User: The target is a RusA family crossover junction endodeoxyribonuclease from Corynebacterium, and I have a 63-residue minibinder designed against it.

Target sequence: MTTFFIPGHPRPQGSKRHVGNGRMIESSKHLKPWRDKCIQVMRLQNKREPINAPVKVTAEFVMPRPKRIVNPYPYQGDLDKLQRCMGDAMEQAGVLTNDSRIVRWIADKRYAHPDEQPGAHIHITQIVA

Starting binder: LEAMIEFLVSQQKVANAAIKEYERQGDLGPGWQMPRDIFNDLEEIILELDPLNDEEEARRRHQ

Structure prediction before any mutation:
């Protein structure tokens, strides 16, 4: 089992392909810094060779909490696109040889608790055949 | 600054009410995407102006 915590504001990859213009700007502005952070943190925390076997990834995306909660769940960041960013990051960081090795995801998105640091909690378990 | 944040949150509540109305009616059409986008844009601004953890967020922004 391999575990990581990446502090930051989780950002979606491929979101807002949009109306031709907005996607390019929005995607470059927020996505790249978050994805680079994921790669950097996982490279620093990873103590194993890249996994080249089927894995389950459990991901908890903890979105920054506003002082005044209006809806109990964050609308921002489609969950599947948060997973897409993380899969790419795990591959690029050398945690997995390829993100196609992920055969099972368990993923959640929520607001941070008041004392909790926002970010992503990642747990990787090899699947025993 | 506080009055500005109160206004932005009030607009978030308006957008959220529209989202909830689509949910109540079971309307899965693309119409709810507009109020969701407004909600999210407002939340982004609010998080920048009035973060829960000012010291940590400011430090993170400069790092």

What is the site like?

Reply: It is mostly loops, with Met63 and Tyr111 contributed by strands. The binder's first helix lies along target Arg68, Val70, Asn71 and Tyr75. Its second helix also meets Val70 and Tyr75, and reaches target Arg11, Gln76, Tyr111 and the stretch from Pro64 to Lys67. All structures and outcomes here are computed rather than measured, so real binding may differ. Each mutant is compared with the template, meaning the best design so far.

User: What does E56K do?

Reply: Predicted binding is essentially unchanged, and the starting design remains the template. Neither glutamate nor lysine at this position in the binder's second helix keeps a lasting contact with the target, which probably explains why reversing the charge matters so little.

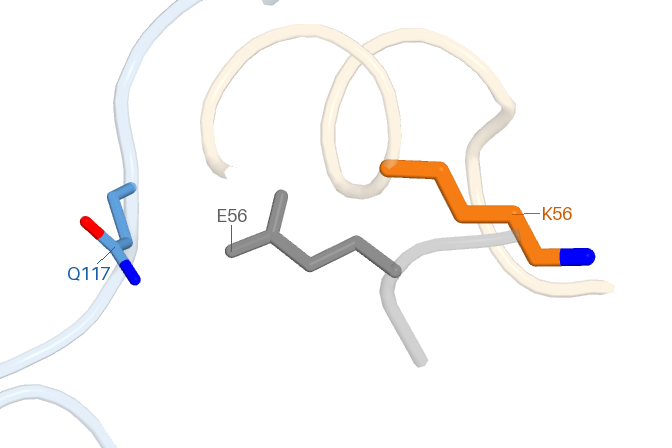
E56K near target Gln117, with the old side chain in gray, the new one in orange and the target residue in blue. Throughout, dashed lines are the polar contacts of just the one model drawn; the text goes by what most predictions agree on, which may be fewer bonds.

User: And Q12T, in the first helix?

Reply: It is predicted to weaken binding. Binder Gln12 rests against target Val70, whereas threonine only grazes target Ile69. The binder also shifts, and its Leu52 loses contact with target Arg65. The shorter, branched side chain seems unable to cover Val70 as glutamine does.

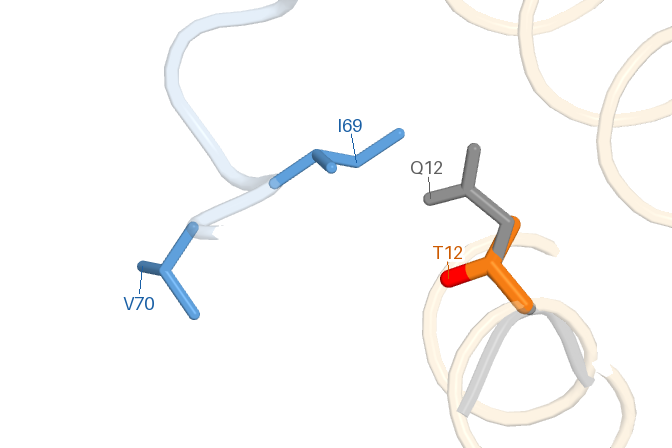
Q12T beside target Ile69 and Val70.

User: How about I5D+K13I+D50W?

Reply: Predicted binding is greatly reduced. In the template, binder Ile5 has no stable partner, Lys13 lies against target Val70, and Asp50 touches target Lys67 and forms a salt bridge with it. The mutant cannot be placed reliably on the target, so its contacts are unknown. Trading a charge pair for a bulky tryptophan could be costly, but the three effects cannot be separated.

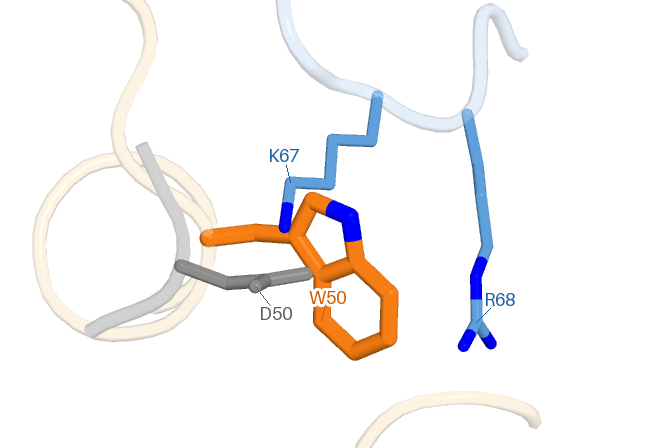
D50W laid onto the template's pose, with target Lys67 and Arg68.

User: What happens with D50E?

Reply: Predicted binding is improved, and this mutant becomes the template. Binder Asp50's salt bridge gives way to a different arrangement, in which Glu50 lies against target Pro66 and Lys67 and hydrogen bonds to the Lys67 backbone. Binder Asp54 now supplies the salt bridge to Lys67, while binder Leu52 loses its contacts with target Arg65 and Lys67. Glutamate's extra methylene plausibly lets it reach the loop's backbone, leaving the lysine's charge available to another acid.

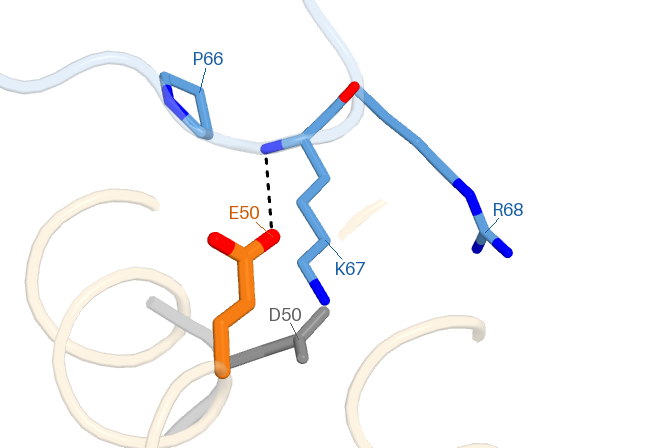
D50E with target Pro66, Lys67 and Arg68.

User: What about E6D+Q11R+Q33D?

Reply: These leave predicted binding about the same, so they are not kept. Binder Glu6 forms a salt bridge with target Arg68 in the template, and the shorter Asp6 preserves it. Binder positions 11 and 33 make no persistent contact before or after mutation, which fits the lack of effect.

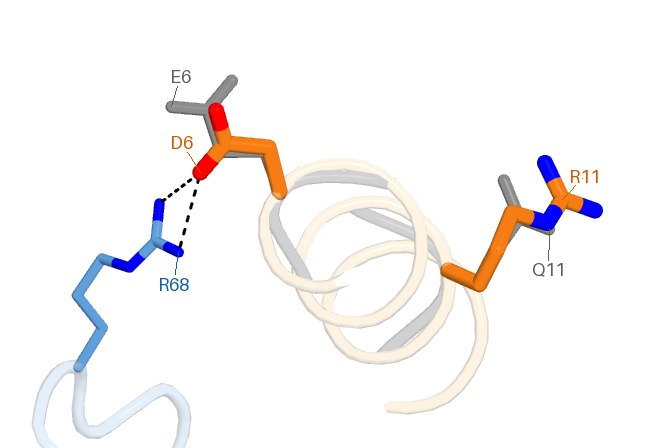
E6D and Q11R, shown with target Arg68.

User: How does K20Y+E44S+E50Y fare?

Reply: The combination is predicted to weaken binding sharply. In the template, binder Lys20 only brushes target Asn71, but Glu44 pairs with target Arg11 and Glu50 holds the target loop at Pro66 and Lys67. No dependable binding arrangement emerges for the mutant. Removing both acids from beside a positively charged surface is a plausible cause, though no single mutation can be blamed.

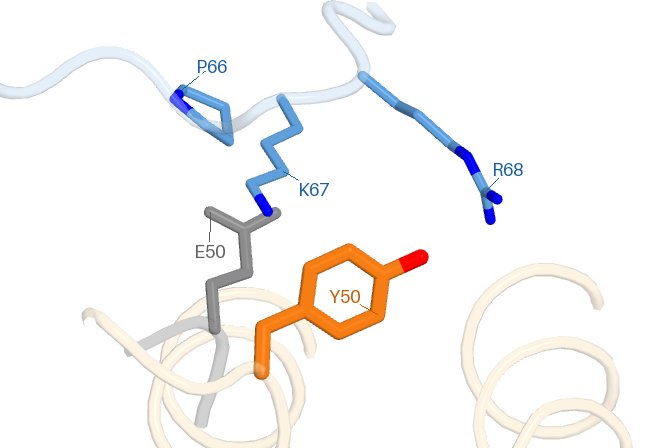
E50Y overlaid on the template's pose, near target Pro66, Lys67 and Arg68.

User: And E6D+Q11R+E43Y?

Reply: This mutant is predicted to strengthen binding, and all three mutations join D50E in the template. Binder Glu43 touches target Pro66 and Tyr111 and hydrogen bonds to Tyr111. Tyr43 still touches both, adds contact with target Gln76, and hydrogen bonds to the backbone of target Pro64 instead. Binder Leu47 loses its contact with Pro66. Binder Asp6 keeps the salt bridge to target Arg68, and the binder's new Arg11 has no regular partner.

Since E6D and Q11R make little difference alongside Q33D, E43Y is the likeliest source of the gain, although it is not tested alone. Its ring may fill this part of the site more fully while offering a hydroxyl to the backbone.

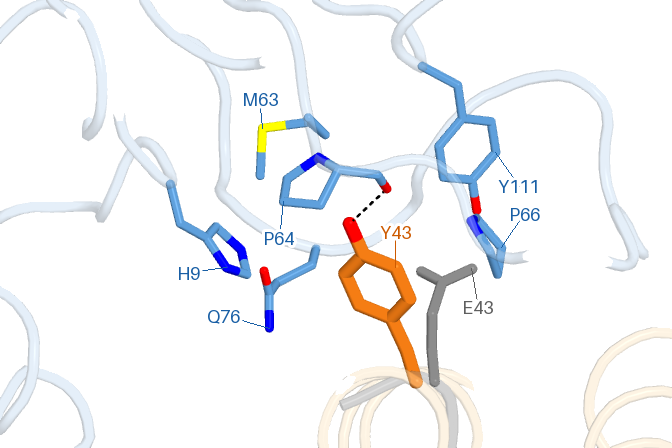
E43Y among target His9, Met63, Pro64, Pro66, Gln76 and Tyr111.

User: What does F39Y do?

Reply: Predicted binding falls steeply. Binder Phe39, in the second helix, sits against target Val70 and Tyr75. Tyrosine keeps both contacts and adds a hydrogen bond to target Asn71. However, binder Asn16 switches its hydrogen bond from Tyr75 to Asn71, and binder Asn40 loses contact with Tyr75. The added hydroxyl seems to disturb the arrangement around that target ring, so a new hydrogen bond need not be a net gain.

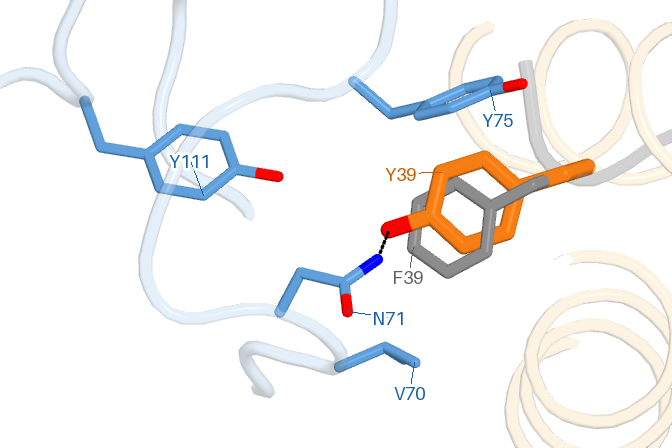
F39Y with target Val70, Asn71, Tyr75 and Tyr111.

User: What about I5H+D6E+W32L?

Reply: Predicted binding is reduced. Binder residue 5 just skims target Arg68 as either isoleucine or histidine, and binder residue 32 has no lasting target contact in either form. The visible difference is that Glu6 lacks the salt bridge Asp6 makes with Arg68. Yet glutamate forms that bridge in an earlier template, so D6E alone is not a convincing explanation, and the other mutations may contribute.

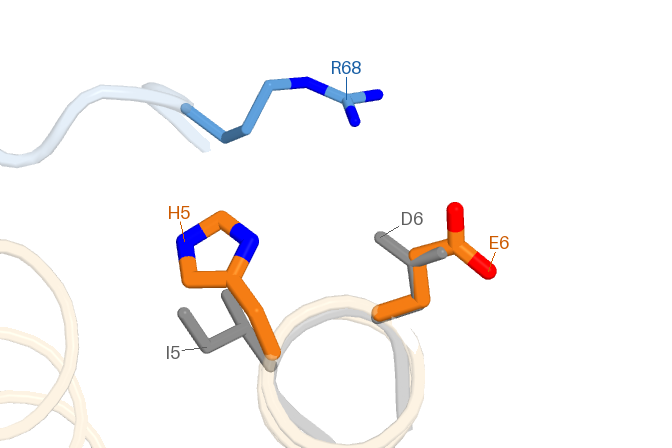
I5H and D6E beside target Arg68.

User: How does R36A turn out?

Reply: It is predicted to weaken binding greatly. Binder Arg36 lies against target Tyr75 and forms a salt bridge with target Asp78, and alanine maintains neither. At target Asn71, binder Asn16 gains a hydrogen bond while binder Lys20 loses one. Arginine probably suits this spot because it has both the length to cover a ring and the charge to pair with an acid.

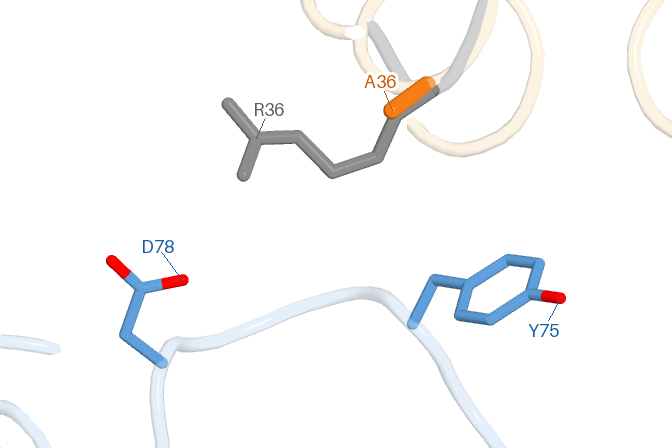
R36A with target Tyr75 and Asp78.

User: And Q12M?

Reply: Predicted binding is much reduced. Methionine touches target Val70 as binder Gln12 does, so the local contact does not explain the result. Elsewhere, binder Asn16 trades its hydrogen bond to target Tyr75 for one to Asn71, binder Lys20 loses its bond to Asn71, and binder Asn40 comes off Tyr75. Binder Tyr43 and Leu47 gain contacts with target His9 and Pro66 respectively, but these apparently do not make up for the rearrangement.

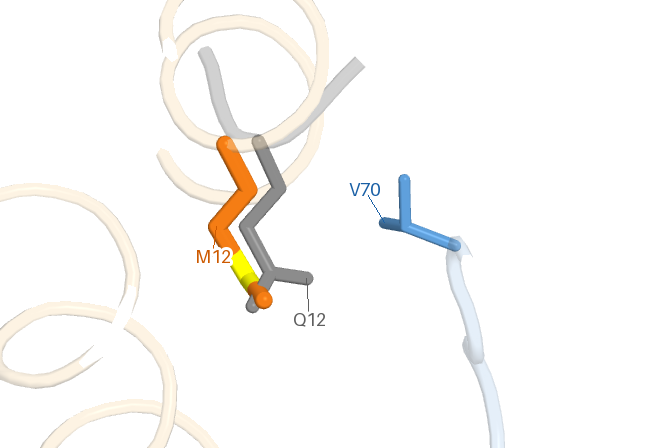
Q12M next to target Val70.

User: What is the effect of E44Y?

Reply: A large loss of binding is predicted. Binder Glu44 forms a salt bridge with target Arg11 and a hydrogen bond with target Gln76. With tyrosine there, the binder's placement becomes uncertain. A neutral ring cannot replace the charge pair, and its bulk may also be hard to accommodate.

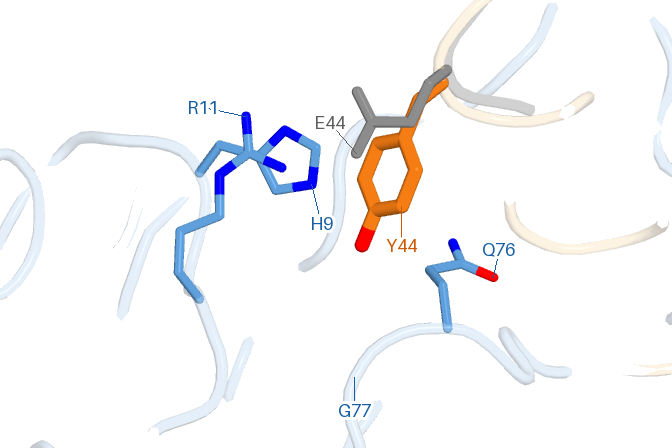
E44Y laid onto the template's pose, with target His9, Arg11, Gln76 and Gly77.

User: And E44H, at the same position?

Reply: Predicted binding is reduced, though less severely than with tyrosine. Binder His44 rests against target Gln76, but has neither the hydrogen bond to it nor the salt bridge to target Arg11. Both replacements suggest that this position depends on a carboxylate, and that simple contact is a poor substitute.

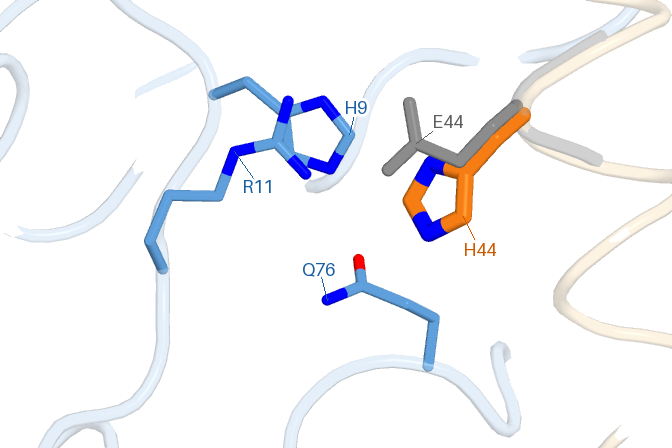
E44H with target His9, Arg11 and Gln76.

User: What happens with I19M?

Reply: This mutation is predicted to weaken binding substantially. Binder Ile19, in the first helix, leans on target Tyr75, and so does methionine. But binder Asn16 again moves its hydrogen bond from Tyr75 to target Asn71, and binder Lys20 loses its own bond to Asn71, while binder Leu47 regains target Pro66. Compact, branched isoleucine may support the arrangement around Tyr75 in a way that flexible methionine does not.

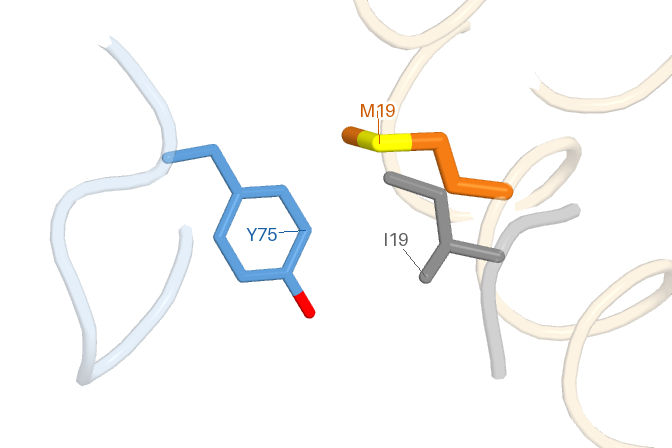
I19M beside target Tyr75.

User: How about I19Y?

Reply: Predicted binding is again greatly reduced. There is no trustworthy placement of this mutant to compare with binder Ile19's contact on target Tyr75. Tyrosine may be too large, and together with methionine it suggests that shape matters here as well as hydrophobicity.

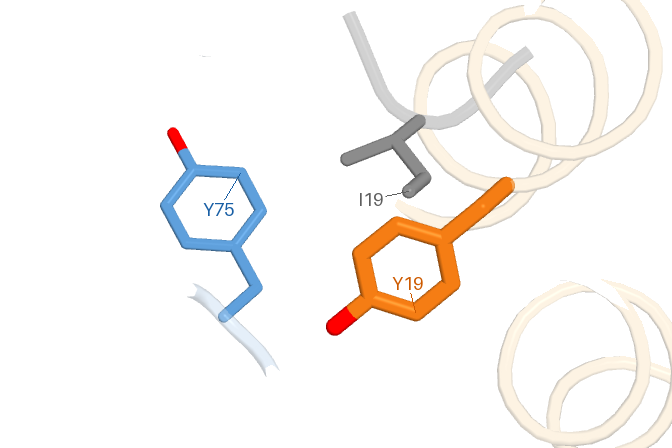
I19Y overlaid on the template's pose, with target Tyr75.

User: What does P35A do?

Reply: Predicted binding is improved, and the mutation enters the template. Neither proline nor alanine at binder position 35 has a steady contact with the target, but the neighbouring Arg36 gains a hydrogen bond to the backbone of target Tyr75. Proline lacks the amide hydrogen used in helical hydrogen bonding, whereas alanine favors helices. A more regular second helix may therefore position Arg36 better.

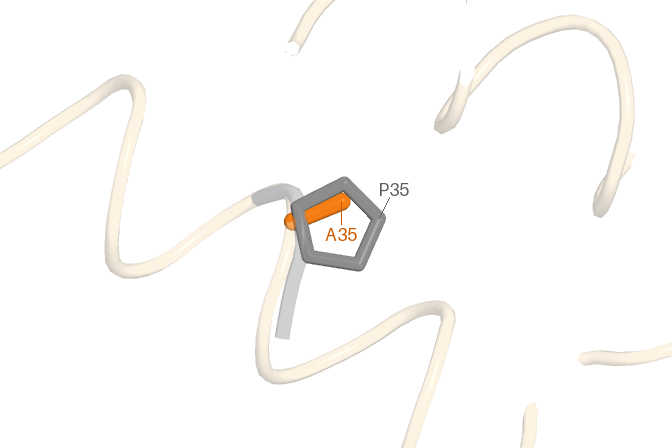
P35A, with no target residue close enough to be drawn.

User: Which design is best overall?

Reply: It is the current template, which carries E6D+Q11R+P35A+E43Y+D50E. Its predicted binding is greatly improved over the starting design, and its interface is modelled with confidence.

Final binder: LEAMIDFLVSRQKVANAAIKEYERQGDLGPGWQMARDIFNDLYEIILELEPLNDEEEARRRHQ

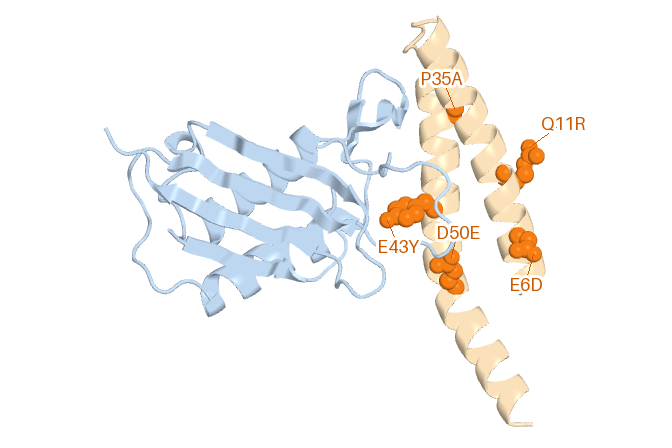
The whole final complex, with the target in pale blue, the binder in pale orange and the side chains that differ from the start as orange spheres.

User: So what does this target want from a binder?

Reply: The predictions favor a close fit around target Val70 and Tyr75, supplied by binder Gln12, Ile19 and Phe39. Binder Lys13, Asn16 and Asn40 also touch this patch, and Lys20 hydrogen bonds to target Asn71, though none of those four is tested alone. A long, positive arginine is favored at binder position 36 to reach target Asp78 and the Tyr75 backbone, with alanine preferred over proline just before it. Tyrosine appears to suit position 43, where it meets target His9, Pro66, Gln76 and Tyr111 and bonds to the Pro64 backbone.

Around these, the predictions favor acids facing the target's basic loops: binder Glu44 for target Arg11, binder Glu50 and Asp54 for the backbone and charge of target Lys67, and binder Asp6 for target Arg68. They argue against replacing binder Glu44 with a ring, trimming Arg36 to alanine, or reshaping positions 12, 19 and 39. Even conservative mutations at those three positions can keep their own contacts while disrupting their neighbours' contacts with target Tyr75.